Engineer: The target is the ribonuclease P protein component from Rickettsia peacockii: MSITSLKNQKEFELINKLGKKLHERYFILVIATKLPKIFLESKYNTFLGIKVSRKLSKKAVVRNKIKRRIRHLIRIIVSDSSFKAIKFAMIIIPRKGFEEINFSHLNYELSKVILRNM

The starting minibinder is: MSREEIERALKKLALIYEFFISESQDFAETAAERGDREKAERYRMATRIFKAQLEMVREALRELQQ

This is the structural model for those sequences.
């Protein structure tokens, strides 16, 4: 299972338009399973966009730490065999409190929402 | 467990240790920025331990894949 980032603003806008928006306590998830040809032709199976609002933190260092945490977590989640043959794209927008949730709780919440909406 | 199942479990475990390494490094950095040198050093020690554990997992993977 391989993962890459959404490359540019155009790809973010495309997934935001096509995806189902899911509002959760600690994050907003936009998930798209019917992908345009440019994603279907890619060697990657998972396309991840992360948007961390300046309202969450004005410090770029803090926002980048949140992005790293999300990237690592999604790699763990999509390594599960239930994602083996599935191409999808998502945008994750953390809400206030996201950085304070422990690994187990966050892994469970994200895994559950992603699996239920594939 | 089959060889394939063991391999998948080890690969997932390696990813989990990578997460903990990244997290503890970030916590050490934050503590140092706040002037809490004792807490920063505790997180740096945790980072070293997680790295050692990750290397053990990677060695097990290399042996399994031979």
């Amino acid at each position: 299972m391989s993962i890459t980032s959404l490359k540019n603003q155009k790809e973010f806008e495309l997934i935001n338009k096509l995806g189902k928006k899911l509002h959760e306590r600690y994050f907003i998830l936009v998930i798209a399973t019917k992908l345009p040809k440019i994603f279907l032709e890619s060697k990657y199976n998972t396309f991840l966009g992360i948007k961390v609002s300046r309202k969450l933190s004005k410090k770029a260092v803090v926002r980048n730490k949140i992005k790293r945490r999300i990237r690592h977590l999604i790699r763990i989640i999509v390594s599960d065999s239930s994602f083996k043959a599935i191409k999808f794209a998502m945008i994750i927008i953390p809400r206030k409190g996201f950085e304070e949730i422990n690994f187990s709780h966050l892994n469970y919440e994200l895994s559950k929402v992603i699996l239920r909406n594939m | 467990m089959s060889r394939e199942e063991i391999e998948r479990a080890l690969k997932k475990l390696a990813l989990i240790y990578e997460f903990f390494i990244s997290e503890s490094q970030d916590f050490a950095e934050t503590a140092a920025e706040r002037g809490d040198r004792e807490k920063a050093e505790r997180y740096r020690m945790a980072t070293r331990i997680f790295k050692a554990q990750l290397e053990m997992v990677r060695e097990a993977l290399r042996e399994l894949q031979q």

Analyst: All structures and binding outcomes here are computed predictions, not measurements.

Engineer: Would you expect I16->Y in the binder to destabilise the complex?

Analyst: No, its stability likely stays about the same. I16, on the binder's first helix, rests against target I76. The larger tyrosine also reaches target F103, but binder F19 loses touch with target L73, so gain and loss may cancel. The starting design remains the baseline.

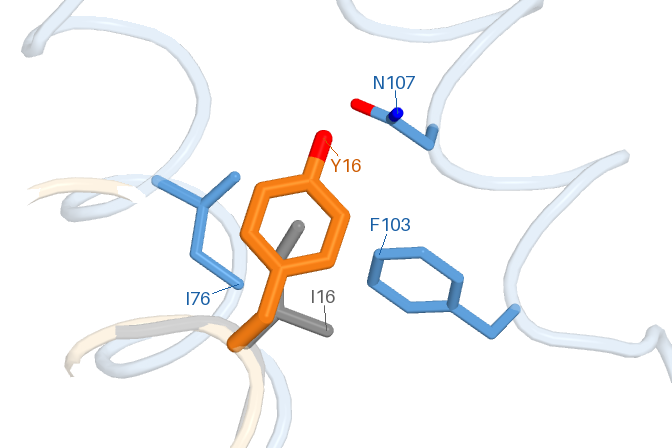
I16->Y near target I76, F103 and N107, with the old side chain gray, the new one orange and target residues blue. These views use one predicted model apiece and draw its polar contacts as dashes; a bond that most other predictions lack is treated as absent in the text.

Engineer: Were the binder to carry E29->D, how would it fare?

Analyst: Likely slightly worse than the baseline, so E29 stays. This first-helix glutamate lies against target K65 and forms a salt bridge with it. Aspartate keeps the charge but may be too short, though its placement is uncertain.

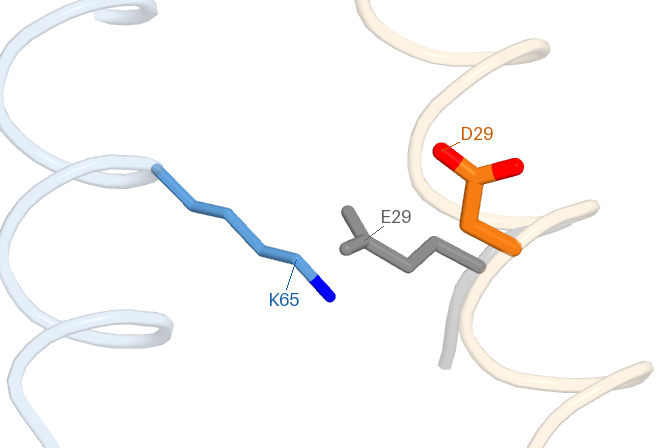
E29->D beside target K65.

Engineer: Does a variant with T30->D and K39->R hold the target more tightly?

Analyst: Seemingly not; its predicted grip is similar, and neither is kept. Position 30 trades a hydrogen bond to target K65 for a salt bridge, while position 39, on the second helix, has no lasting contact either way. Binder S22 leaves target H72 and hydrogen-bonds to target R68, and binder F19 loses target L73. The exchanges may balance.

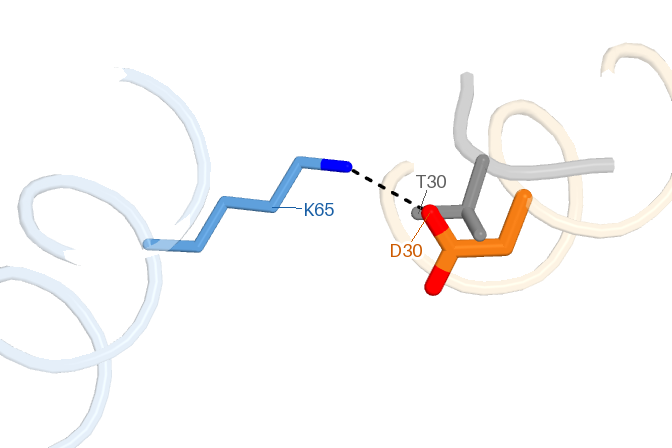
T30->D beside target K65.

Engineer: How do K12->Y and E29->W alter recognition of the target?

Analyst: Recognition is predicted to worsen, so both are dropped. Binder K12 and E29 form salt bridges with target D80 and K65, respectively, which neutral aromatic rings cannot reproduce. That is a plausible cause, but the variant has no reliable pose and the two effects cannot be separated.

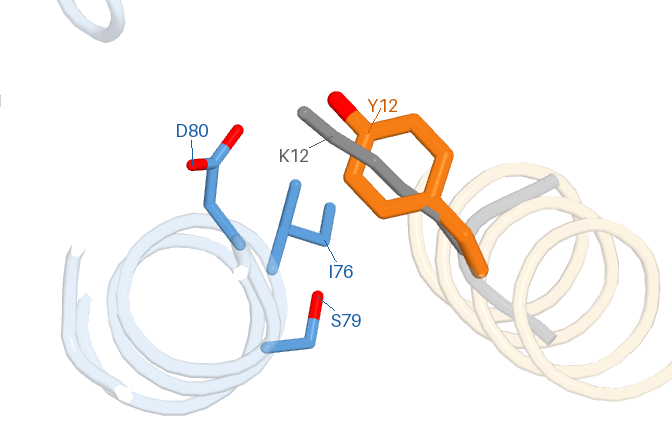
K12->Y near target I76, S79 and D80.

Engineer: Would you expect K12->N with S22->D to destabilise the complex?

Analyst: Yes, it is likely destabilised, and the baseline stands. Asparagine removes the charge that pairs with target D80, while aspartate adds one where binder S22 sits against target H72. Either might hurt; the new contacts are too uncertain to say.

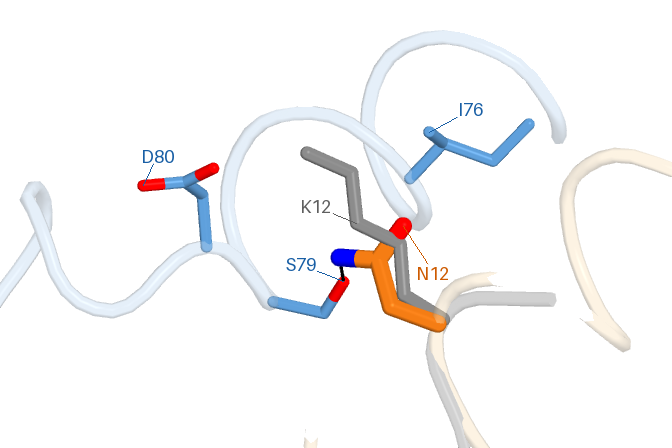
K12->N near target I76, S79 and D80.

Engineer: How would the binder fare with F19->Y?

Analyst: Likely slightly better, and this becomes the baseline. F19, midway along the first helix, nestles among target R69, H72, L73, I76 and F103. Tyrosine preserves that packing and adds a hydrogen bond to R69. A ring with a polar tip seems to suit a hydrophobic patch edged by arginine.

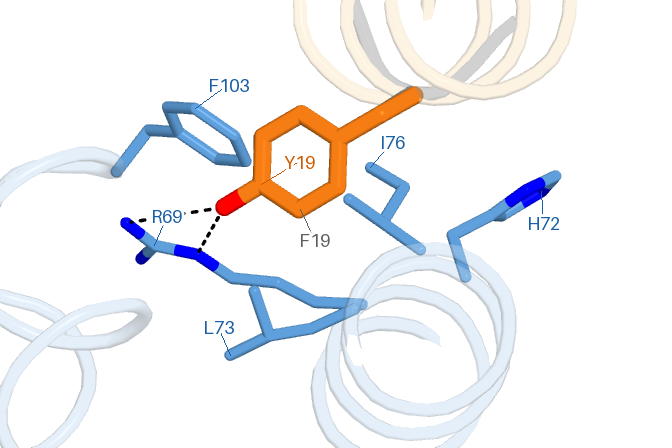
F19->Y among target R69, H72, L73, I76 and F103.

Engineer: Does the D26->E variant hold on more tightly?

Analyst: Seemingly not; its predicted grip loosens sharply, so D26 stays. This first-helix aspartate lies against target K65 and forms a salt bridge with target R68. Glutamate has the same charge and one more methylene, which suggests that length matters, although no dependable pose confirms it.

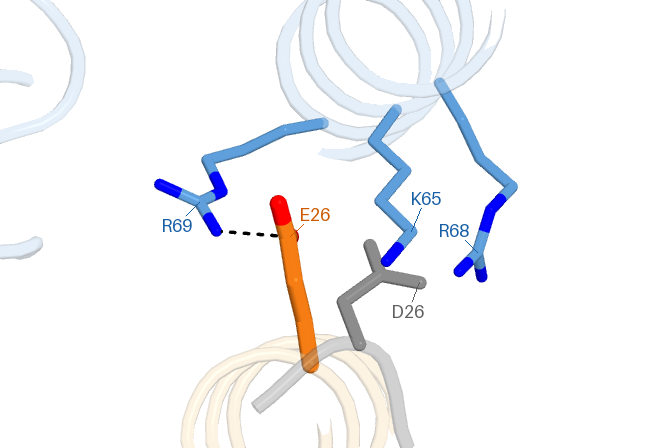
D26->E near target K65, R68 and R69.

Engineer: How does D26->Y alter recognition?

Analyst: Predicted recognition worsens greatly, and the substitution is discarded. Tyrosine adds bulk and removes the charge facing target R68. Its placement is unclear, but both replacements are consistent with a need for a short acid here.

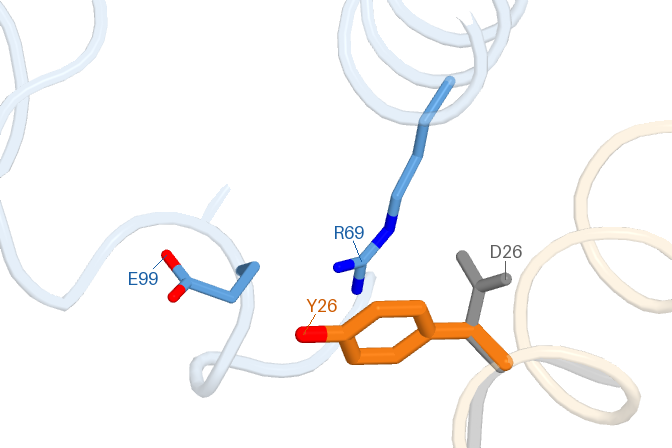
D26->Y near target R69 and E99, with the old binder overlaid on the new pose.

Engineer: Would Y19->F, F27->Y, T30->D and K39->R together destabilise the complex?

Analyst: Yes, likely a little, so none is kept. Position 19 loses its hydrogen bond to target R69, which the new Y27 only grazes. Binder D30 forms a salt bridge with target K65 as binder E29 loses its own, and R39 stays off the interface. Binder R8 and K12 gain contact with target S81 and S79, respectively. The missing Y19 hydroxyl could explain the decline, but this step does not isolate it.

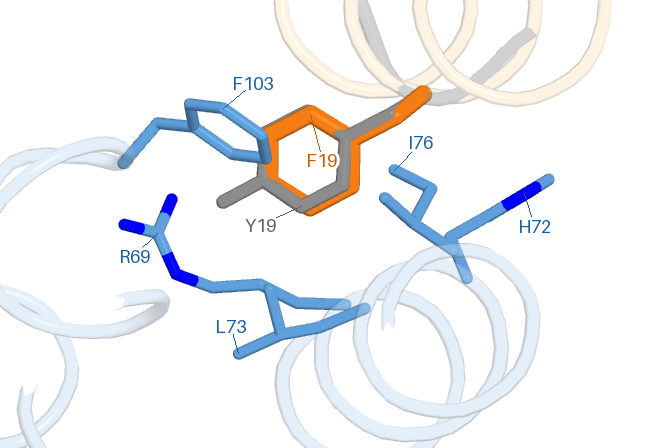
Y19->F among target R69, H72, L73, I76 and F103.

Engineer: Were the binder to carry L15->M and E18->Y, how would it compare?

Analyst: Likely far worse than the baseline, which stands. On the first helix, L15 leans on target R75 and I76, and E18 forms a salt bridge with R75. Changing both may disrupt packing and charge pairing around that arginine, but the variant cannot be placed with confidence.

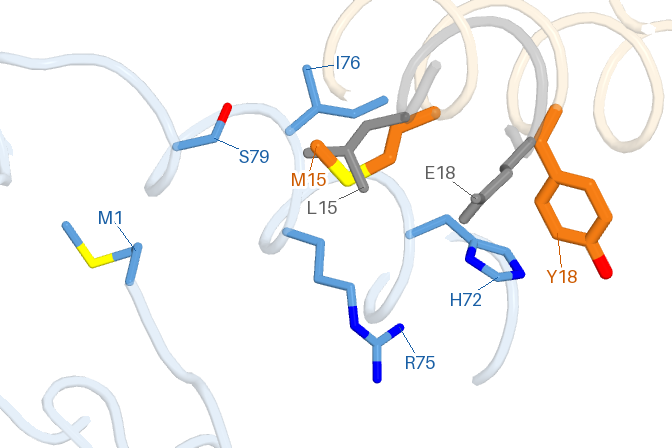
L15->M and E18->Y near target H72, R75, I76 and S79.

Engineer: Does a variant with Y17->L, Y19->F, S24->T and T30->D hold on more tightly?

Analyst: Seemingly not; its modelled grip stays similar, and the baseline is unchanged. Binder positions 17 and 24 have no persistent target contact before or after. The hydrogen bond from position 19 to target R69 disappears, while binder D30 pairs with target K65 and binder E23 settles against R69, perhaps compensating.

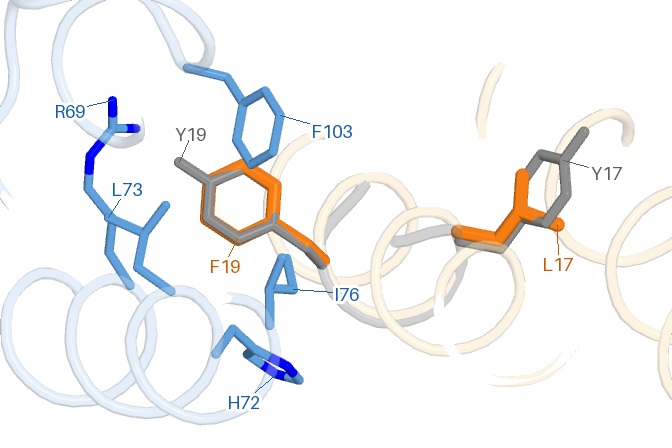
Y19->F and Y17->L, with target R69, H72, L73, I76 and F103.

Engineer: How do F27->G and E59->R alter recognition?

Analyst: Recognition is predicted to improve, and both join the baseline. Neither position 27 on the first helix nor 59 on the second steadily touches the target, before or after. Elsewhere, binder E23 and E29 gain packing against target R69 and K65, respectively. The first helix may seat differently, but neither substitution can be credited alone.

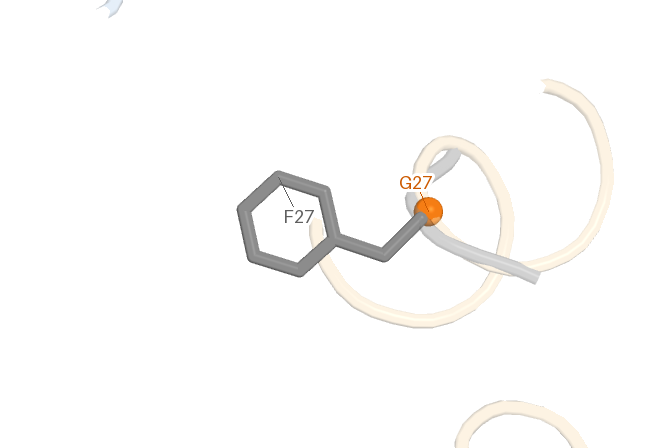
F27->G, with no target residue close enough to draw.

Engineer: Would you expect R42->A to destabilise the complex?

Analyst: No, stability likely stays about the same, and the baseline does not change. Neither residue at this second-helix position engages the target. Binder Y19 loses target L73, and binder E29 loses its packing and salt bridge with target K65, suggesting that those contacts are dispensable here.

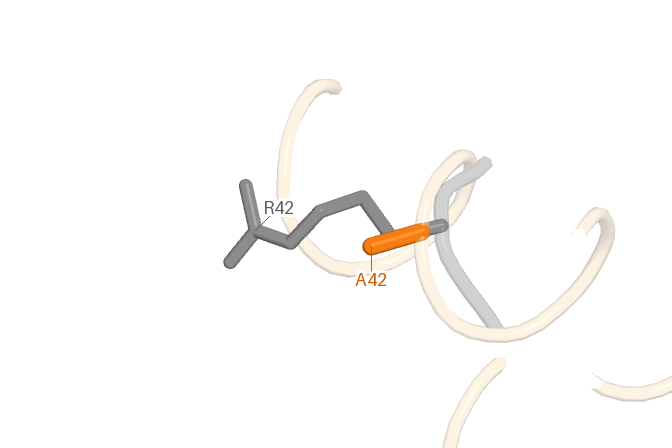
R42->A, with no target residue within drawing range.

Engineer: How would the binder fare with E55->G?

Analyst: Likely on par with the baseline, so it is not adopted. Position 55, on the second helix, is off the interface in both forms. Binder R8 gains contact with target S81, to no evident benefit.

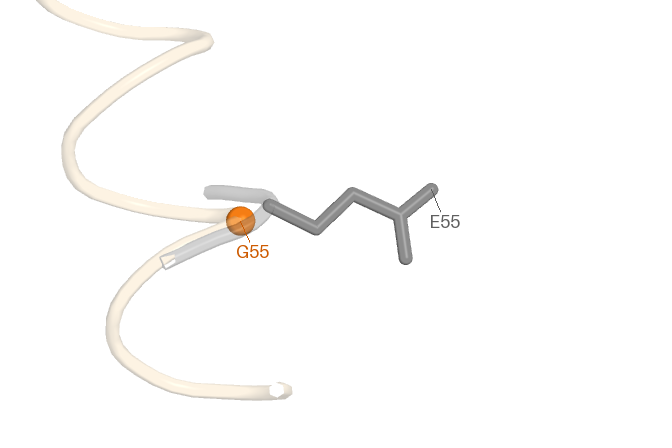
E55->G, with no target residue near enough to show.

Engineer: Does Y19->F alone make the binder hold on more tightly?

Analyst: Seemingly not; its predicted grip loosens, so Y19 stays. Phenylalanine loses the hydrogen bond to target R69 and the contact with target L73, while binder E29 and T30 let go of target K65. This isolated reversal supports a preference for tyrosine, possibly because its hydroxyl helps position the helix.

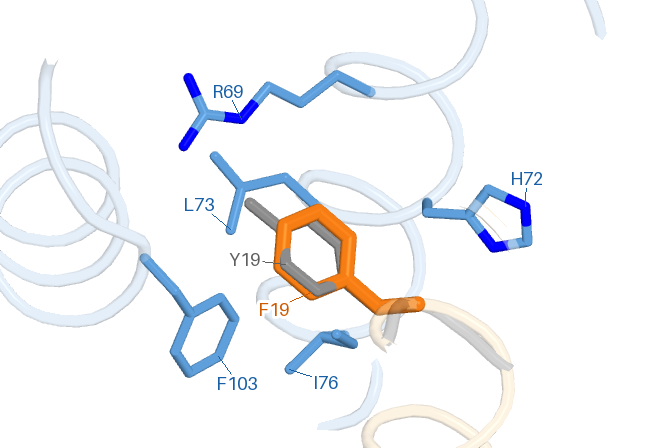
Y19->F beside target R69, H72, L73, I76 and F103.

Engineer: How do A14->G, R42->A, F50->N and L64->V alter recognition?

Analyst: Predicted recognition improves, and all four enter the baseline. Position 14 is on the first helix and the others are on the second; none has lasting target contact before or after. Binder R8 gains packing with target S81 and binder E29 loses packing with target K65, which does not explain the improvement. R42->A alone is about neutral, and the others' shares are unknown.

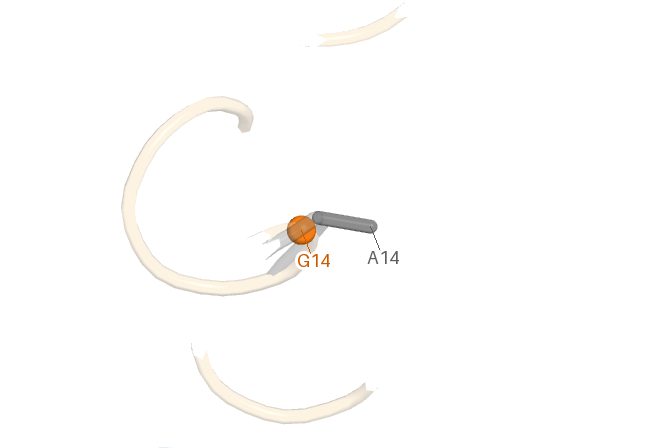
A14->G, with no target residue close enough to draw.

Engineer: Would you expect R8->Y with K12->T to destabilise the complex?

Analyst: Yes, likely severely, so both are dropped. In the baseline, binder R8 touches target S81 and sits near the like charge of target K84, while binder K12 now rests on target I76. Y8 lies against K84 and hydrogen-bonds to it, and T12 hydrogen-bonds to target S79. Binder K11 also reaches target M1, and binder Y19 regains a hydrogen bond to target R69. Lost packing on I76 may matter, but the contacts do not account for so large a decline.

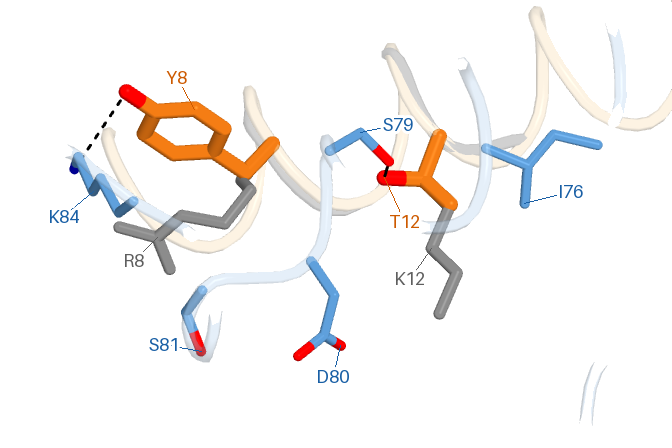
R8->Y and K12->T near target I76, S79, D80, S81 and K84.

Engineer: Were the binder to carry L15->A, how would it fare?

Analyst: Likely far worse, so L15 stays. Leucine spans target R75 and I76, whereas alanine reaches only I76. Binder K12 shifts from I76 to target S79, and binder D26 and T30 lose hydrogen bonds to target K65, although binder Y19 gains one to target R69. Leucine's hydrophobic bulk may help seat the whole helix.

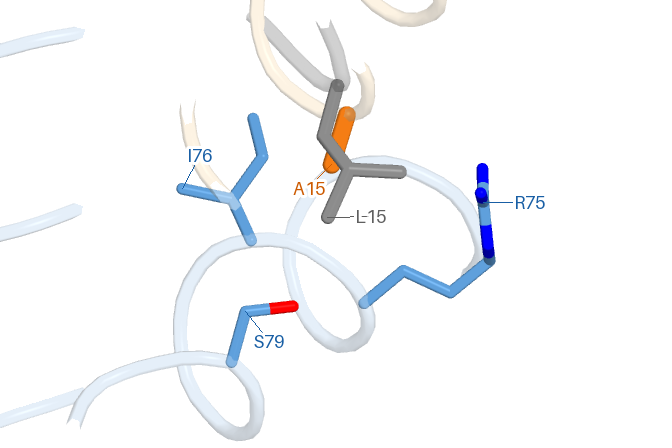
L15->A near target R75, I76 and S79.

Engineer: Which design is best overall?

Analyst: The one carrying A14->G, F19->Y, F27->G, R42->A, F50->N, E59->R and L64->V: MSREEIERALKKLGLIYEYFISESQDGAETAAERGDREKAEAYRMATRINKAQLEMVRRALREVQQ

It is predicted to bind far better than the starting design, with moderate confidence in its interface.

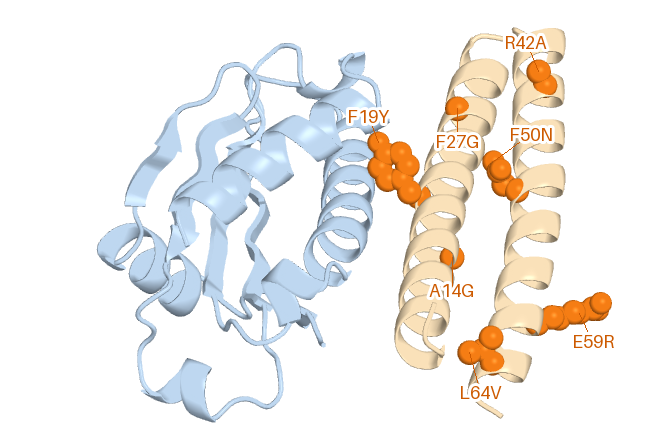
The final complex, with the target pale blue, the binder pale orange and side chains that differ from the start as orange spheres.

Engineer: What does this target want from a binder?

Analyst: The predictions favor a helix that combines hydrophobic packing with well-placed acids. Binder K12, L15, I16 and Y19 gather around target I76, while binder F20 meets target F103 and binder S22 meets target H72. Single substitutions support leucine over alanine at 15 and tyrosine over phenylalanine at 19, although the tyrosine's hydrogen bond is absent from the final model.

Binder E18, E23 and D26 pair with target R75, R69 and R68, respectively, and position 26 appears to need the short aspartate. Binder T30 hydrogen-bonds to target K65, and aspartate seems tolerated there. Positions off the interface also deserve attention, since two groups of substitutions there improve predicted binding for unclear reasons.

The predictions argue against lengthening D26, shrinking L15, or replacing L15 and E18 together. Every variant replacing K12 also fares worse, though always alongside another substitution. New hydrogen bonds do not necessarily make up for lost packing.